Engineer: The target is the UPF0146 protein DSN99_02505 from Archaeoglobi.

Target sequence: MINLVLQLVEFIATRYKKVAEIGIGKNTLVAERLMEKGVKVVATDLKPVKTNVEFYIDDILNPKIEIYREAELVYSIRPPPELFSAIKMLAERIYADCLIKPLYGDYADGELVNYKGLSFYFWKIKNKHGCKTVSD

Starting minibinder sequence: MILYKYELGDYKAFHYKDKKGYYILLVELNGRSKERERSKDNFFAFLKQYKKLSDEQKLNLIKEGLNEEDD

Computed backbone of the complex, before any changes:
């Protein structure tokens, strides 16, 4: 049995200590489970959300970068496809990895990962800029 | 017009178009089915990737899609 919450929480919690969820919406369980495992989670959405997770109203199309600056991973669960580029761009700006779990049939240009039966798109960005940014 | 059909065991995926648009239909024998309309660009981009996936990957995606909450 594939459990999105169980597998996604396991994947994230074993790899990251500080994460940001974009467009958390009504489904706060992944973020809450990550917090229970000691992960620092910040979440955003365009609309207010009732949650114990550290939460801010923010528009990913024009993000307040400081909200996300400490995150090692930016992730989003079933975001509208028109937001995929903005989510990835945020991750690139703060040197975080990016994970998008889409609805079936939505495409992104990341690596399609199969983690214990859960499929999602992943971009490994964090180590891409880990050493130096100096160039010619 | 069916552009791609995948079957394994009790599961099928149909990627098709008609006059109204582009669609993906997921079917579980004696079980659930789900259909989604896609934009033309997303439909073909997803299909191009999907055709290259292993049987395990294709099947996992169908099962995940059938388990999604409704749109």
């Amino acid at each position: 049995m594939i459990n999105l919450v169980l597998q996604l929480v396991e994947f994230i919690a074993t790899r990251y200590k500080k994460v940001a969820e974009i467009g958390i919406g009504k489904n706060t369980l992944v973020a809450e489970r990550l917090m229970e495992k000691g992960v620092k989670v910040v979440a955003t959405d365009l609309k207010p959300v009732k949650t114990n997770v550290e939460f801010y109203i923010d528009d990913i199309l024009n993000p307040k970068i400081e909200i996300y600056r400490e995150a090692e991973l930016v992730y989003s669960i079933r975001p509208p496809p028109e937001l995929f580029s903005a989510i990835k761009m945020l991750a690139e700006r703060i040197y975080a990895d990016c994970l998008i779990k889409p609805l079936y049939g939505d495409y992104a240009d990341g690596e399609l990962v199969n983690y214990k039966g859960l499929s999602f798109y992943f971009w490994k960005i964090k180590n891409k800029h880990g050493c130096k940014t100096v160039s010619d | 017009m069916i552009l791609y059909k995948y079957e394994l065991g009790d599961y099928k995926a149909f990627h098709y178009k008609d006059k109204k648009g582009y669609y993906i239909l997921l079917v579980e024998l004696n079980g659930r089915s789900k259909e989604r309309e896609r934009s033309k660009d997303n439909f073909f981009a997803f299909l191009k990737q999907y055709k290259k996936l292993s049987d395990e990957q294709k099947l996992n995606l169908i099962k995940e899609g059938l388990n999604e909450e409704d749109d």

Analyst: Every structure and binding verdict here comes from computation, not measurement.

Engineer: The first mutant is R38M/L53Y, both in binder loops. R38 forms a salt bridge with target D106, and L53 rests against target L112. What happens?

Analyst: The pair is predicted to impair binding, so the starting design remains the baseline. M38 lies against target G105, without the salt bridge. Y53 keeps the L112 contact and hydrogen-bonds to target Y121, while binder Q49 loses its own bond to that tyrosine. The missing charge is a plausible cause, though either mutation could contribute.

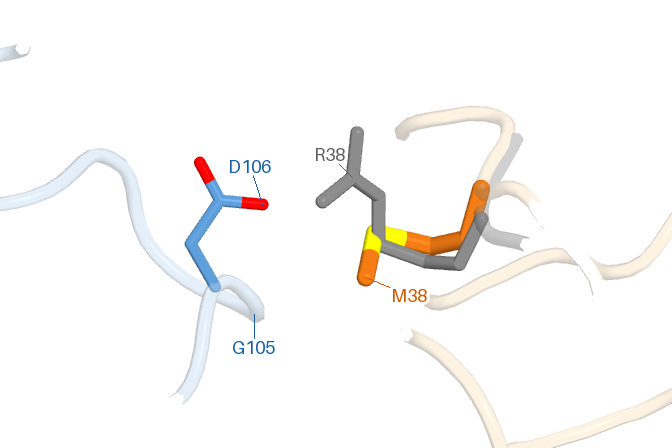
R38M beside target G105 and D106, with the old side chain gray, the new one orange and target residues blue. Each close-up shows one of several predicted models, with close polar atoms joined by dashes; the discussion ignores those that don't recur across predictions.

Engineer: What about L53Q alone, replacing the leucine that touches target L112?

Analyst: It is predicted to be tolerated, with no real gain, and is not kept. Q53 still meets L112, and contact with target Y104 shifts from binder I24 and L26 to V27. The L112 contact apparently does not require a fully hydrophobic side chain.

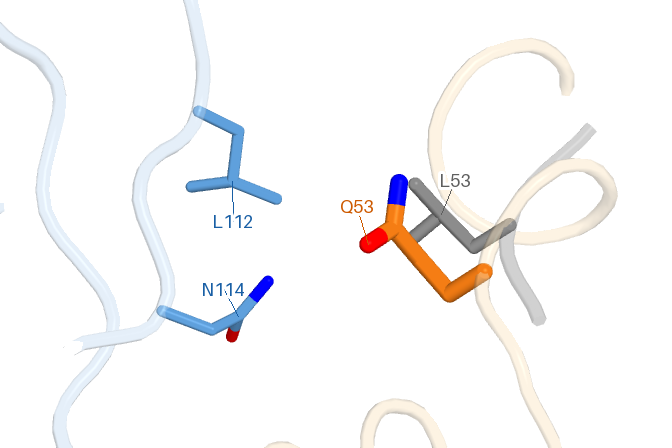
L53Q with target L112 and N114.

Engineer: Next is E56Y/E68S. E56, in the binder's second helix, only grazes target N114. Loop residue E68 lies against target L103 and Y104 and hydrogen-bonds to the Y104 backbone.

Analyst: This mutant is predicted to be damaging, and the baseline stays. Y56 merely brushes target N114 and G117, while S68 has only faint contact with target R78. Serine is probably too short to reach the backbone that glutamate holds, although the two mutations are not separated.

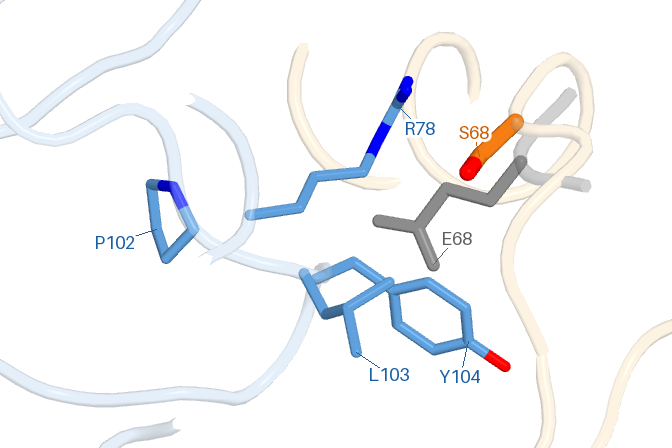
E68S with target R78, P102, L103 and Y104.

Engineer: And R38M by itself, at the salt bridge to target D106?

Analyst: It is predicted to impair binding and is dropped. M38 again settles against target G105, and binder L25 and V27 replace I24 and L26 against target Y104. Methionine offers a long, flexible chain but no charge, which suggests that pairing with the aspartate is what matters here.

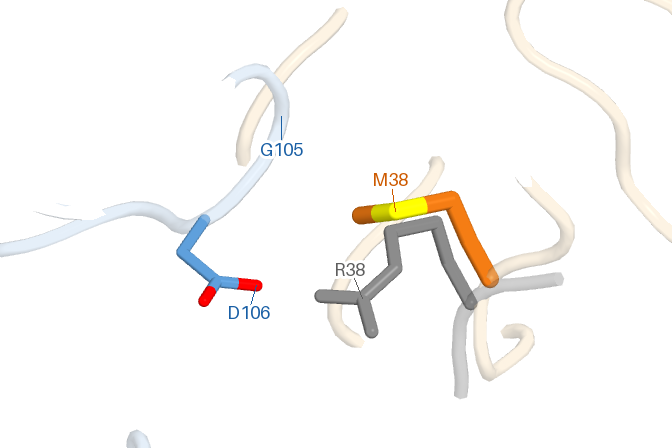
R38M with target G105 and D106.

Engineer: How does I24V/I62Y fare? I24, on the binder's third strand, sits against target Y104, which I62 in the second helix hardly reaches.

Analyst: The combination is predicted to be damaging and is not adopted. The binder has no reliable modelled placement, so there are no new contacts to interpret. Shrinking one hydrophobic residue while enlarging another may disturb the binder's own packing, but that is conjecture.

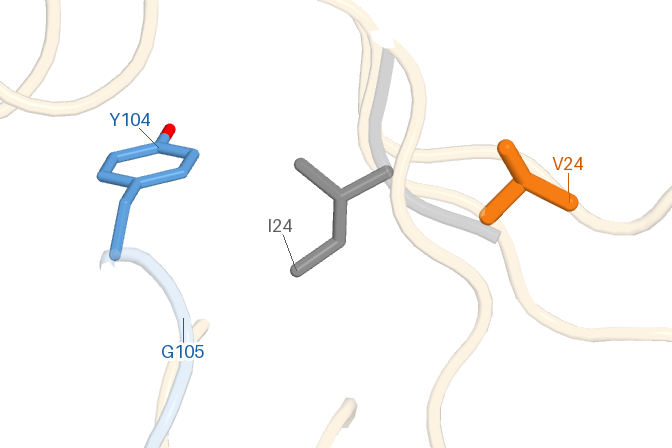
I24V with target Y104 and G105.

Engineer: Consider L8K/I24E. L8, on the binder's first strand, has no consistent target contact, and I24 is that same neighbor of target Y104.

Analyst: This pair is predicted to improve binding and becomes the baseline. K8 makes no lasting contact, and E24 still lies against Y104. Binder H15 now touches and hydrogen-bonds to that tyrosine, and binder N42 bonds to the target G105 backbone. In exchange, binder R36 loses target L103, and binder E64 loses target L118 and one bond to S119. The new polar contacts may outweigh those losses, but neither mutation can take the credit alone.

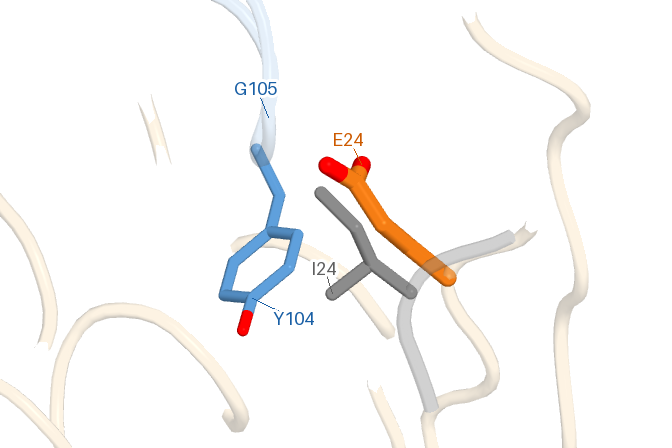
I24E with target Y104 and G105.

Engineer: From there, what does Y4D/E24L do? Y4, on the binder's first strand, has no stable target partner, while E24 contacts target Y104.

Analyst: It is predicted to be tolerated, about level with the baseline, which keeps Y4 and E24. D4 finds no partner, and L24 touches target Y104 and G105. Binder R36 and I62 gain packing, while H15 loses its packing and N42 its bonds to the target backbone. These changes may cancel, and position 24 does not seem to require a charge.

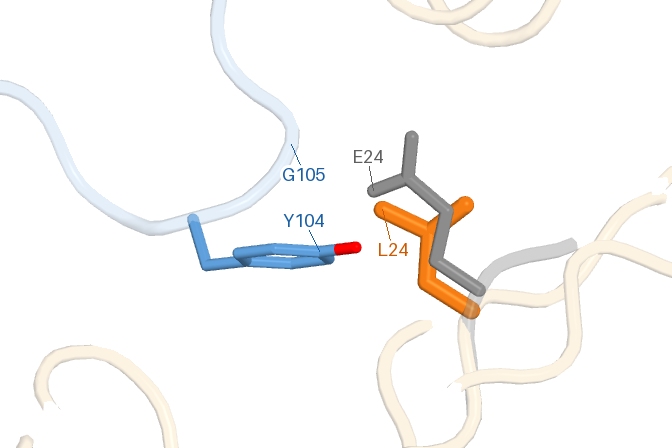
E24L with target Y104 and G105.

Engineer: Now R38L/F46P. Binder R38 bonds to the target G105 backbone as well as pairing with D106. F46, in the binder's first helix, rests on target Y104 and G105.

Analyst: That is predicted to be severely damaging and is discarded. No dependable bound arrangement emerges. Leucine cannot form the salt bridge, and proline removes an aromatic ring and tends to break helices, so either could be responsible.

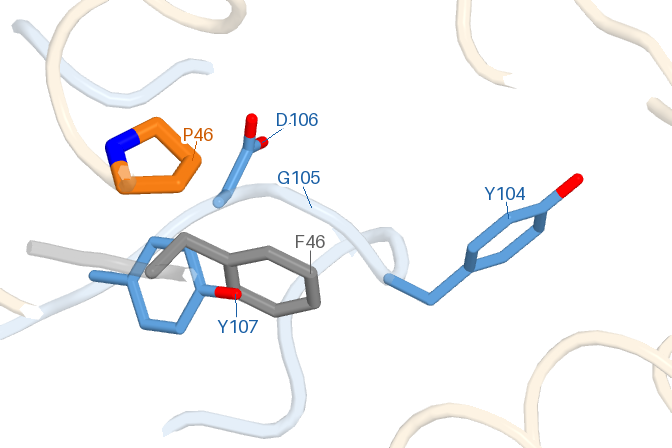
F46P with target Y104, G105, D106 and Y107.

Engineer: What about Q57R, in the binder's second helix? The glutamine touches target N114 and hydrogen-bonds to target S119.

Analyst: The mutation is predicted to be advantageous and joins the baseline. R57 keeps the N114 contact and bonds to the backbone of target L112. Binder N60 and E64 both gain bonds to S119, and E64 regains target L118. Arginine's reach probably lets it find a backbone carbonyl while leaving the serine to other residues along the helix.

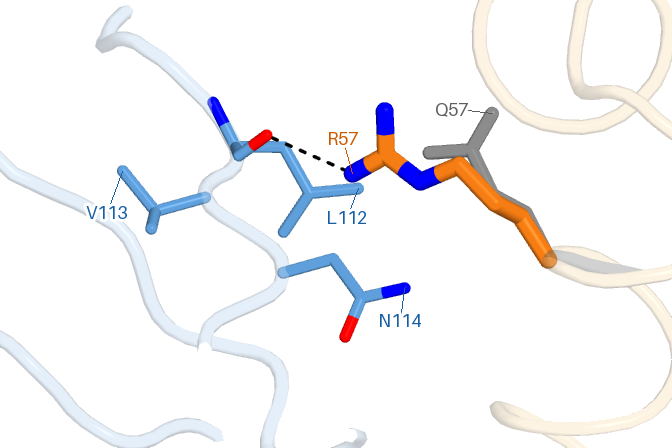
Q57R with target L112, V113 and N114, the old binder overlaid on the new pose.

Engineer: Next comes A45I/L61M. A45, in the binder's first helix, meets target Y107, and L61, in the second, meets target Y104.

Analyst: Together they are predicted to impair binding greatly, so neither is kept. Both new residues retain their tyrosine partners. However, binder N42 loses its bond to the Y107 backbone, and binder R38 and N60 lose packing against target G105 and G117, respectively. The altered shapes may nudge a close fit apart, though these contacts only partly explain so large a drop.

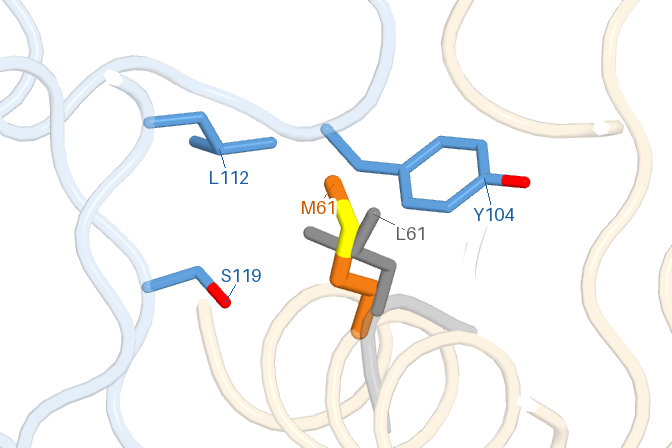
L61M with target Y104, L112 and S119.

Engineer: And N42Q/L53K? N42, in the binder's first helix, bonds to the backbone of target G105 and Y107 and touches D106. Binder L53 only skims target L112 in this baseline.

Analyst: The mutant is predicted to be damaging and is set aside. Q42 touches Y107 and keeps that backbone bond but lacks the one to G105, while K53 scarcely reaches L112. Binder Q49 also loses target Y121, and a bond to the target Y104 backbone passes from binder R38 to R36. Asparagine's shorter length may suit bridging two backbone sites, but the lysine could share the blame.

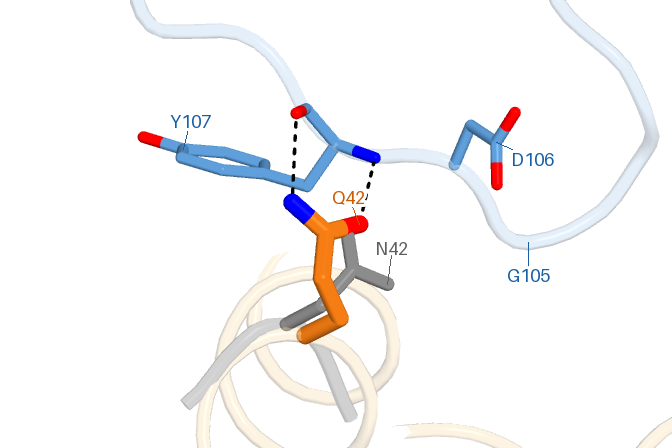
N42Q with target G105, D106 and Y107.

Engineer: What if binder A45, against target Y107, takes an aromatic ring through A45F?

Analyst: A45F is predicted to be highly damaging, and alanine stays. The binder can no longer be placed with confidence. The likely reason is too little room beside Y107, which would also fit the result for the mutant containing A45I.

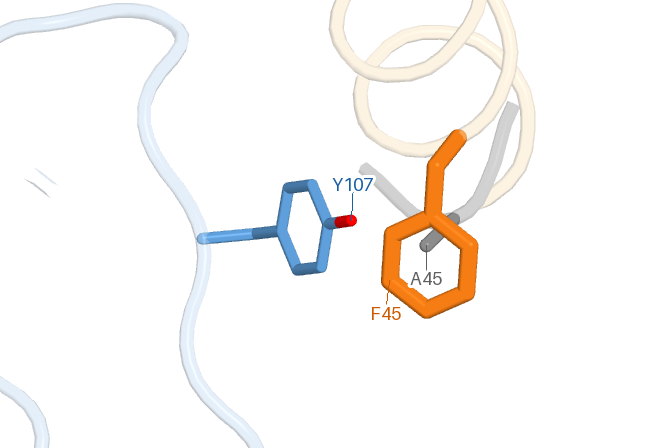
A45F with target Y107.

Engineer: Then R36K/N60Q. R36, on the binder's fourth strand, contacts target L103. N60, in its second helix, touches target G117 and bonds to that residue's backbone and to target S119.

Analyst: These mutations are predicted to impair binding sharply, leaving the baseline unchanged. K36 has only marginal contact with L103, and Q60 holds G117 but loses the S119 bond. Each keeps its chemical class, so length and geometry seem important at one or both sites.

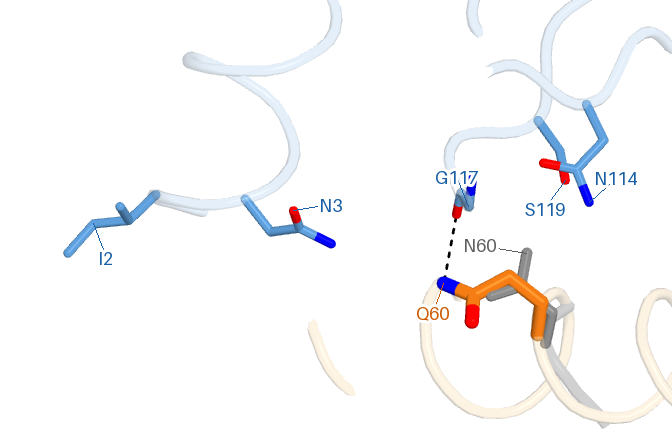
N60Q with nearby target residues, including N114, G117 and S119.

Engineer: How about Q49M/E69D? Q49, in the binder's first helix, contacts target Y107, L112 and Y121, with a hydrogen bond to Y121. Binder loop residue E69 just brushes target R78.

Analyst: The pair is predicted to be advantageous, and both are carried forward. M49 lies against Y107 and L112 without the Y121 contacts, D69 still only brushes R78, and binder R38 loses its packing against target G105. Methionine may suit the hydrophobic patch better than an amide does, but no added contact explains the gain, and D69 could contribute.

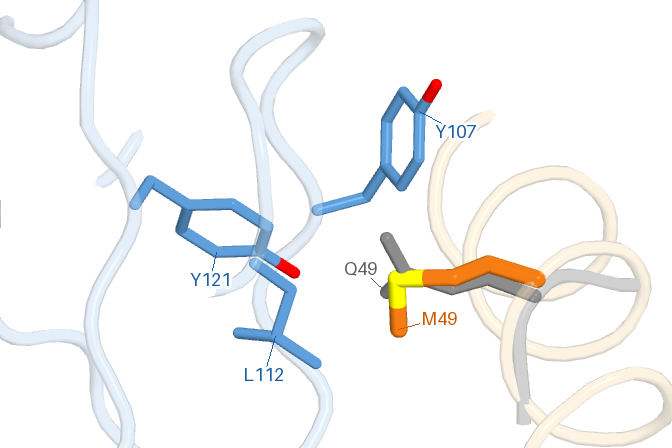
Q49M with target Y107, L112 and Y121.

Engineer: What follows from R38M/R57Q? Binder R38 pairs with target D106 and bonds to the G105 backbone, while binder R57 bonds to the target L112 backbone.

Analyst: This is predicted to be strongly damaging, so both arginines remain. M38 only rests against G105, and Q57 has no persistent contact. Binder H15, E24 and L26 lose target Y104 as L25 and V27 move against it. The drop plausibly combines two costs, since the single mutants favor arginine at each position.

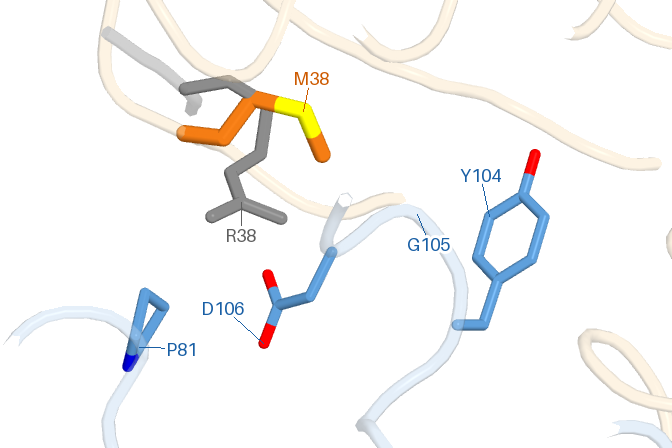
R38M with target P81, Y104, G105 and D106.

Engineer: And V27K, on the binder's third strand? That valine makes no regular target contact in the baseline.

Analyst: It is predicted to impair binding severely and is rejected. There is no trustworthy bound model, so contacts cannot explain it. Valine suits strands and may support the binder's fold in a way that a charged lysine cannot.

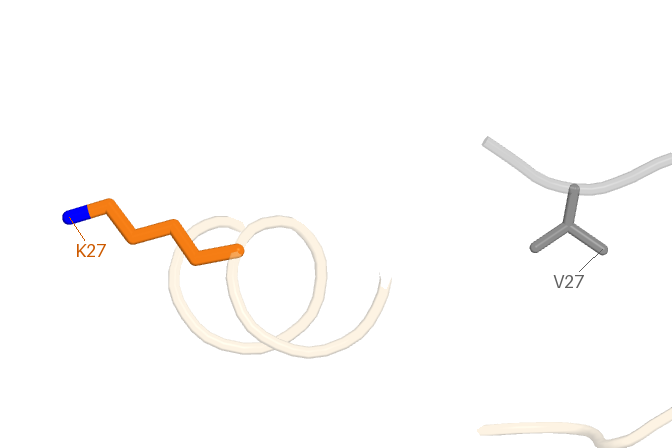
V27K overlaid on the earlier design's pose, with no target residue near enough to draw.

Engineer: Which design comes out best overall?

Analyst: The one carrying L8K/I24E/Q49M/Q57R/E69D. It is predicted to bind far better than the start, with a confidently modelled interface.

Final sequence: MILYKYEKGDYKAFHYKDKKGYYELLVELNGRSKERERSKDNFFAFLKMYKKLSDERKLNLIKEGLNEDDD

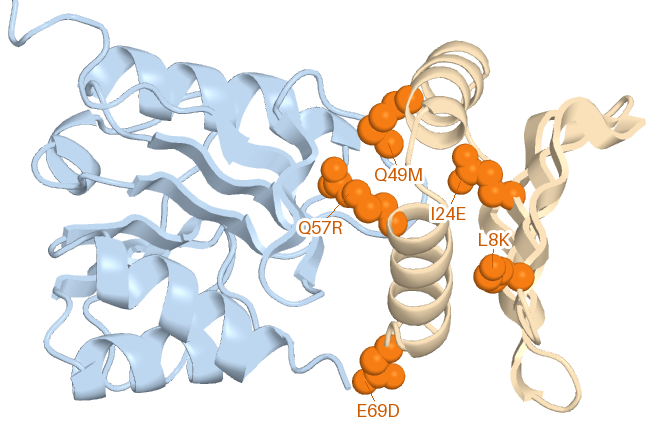
The final complex, with the target pale blue, the binder pale orange and side chains that differ from the start as orange spheres.

Engineer: So what does this target want from a binder?

Analyst: The predictions favor a close fit around the target loop from L103 to Y107. Binder E24, L26, F46 and L61 surround target Y104, and H15 hydrogen-bonds to it. Binder R36 and R38 supply positive charge for target D106, with the clearest evidence for R38. Those arginines, along with binder N42 and E68, also bond to the loop's backbone. Beside target Y107, the favored residues are a small alanine at binder position 45 and, less certainly, a hydrophobic methionine at 49.

On the neighboring target strands and loop, the predictions favor polar side chains of suitable reach. Binder R57 bonds to the target L112 backbone, N60 bonds to target G117 and S119, and E64 pairs with target K101 while also bonding to S119.

They disfavor removing the charge at binder position 38, adding bulk at 45, or placing lysine at 27, even though that valine lacks a steady target contact. Paired mutations also caution against proline in the first helix and against changing side-chain length at 36, 42, 60 or 68.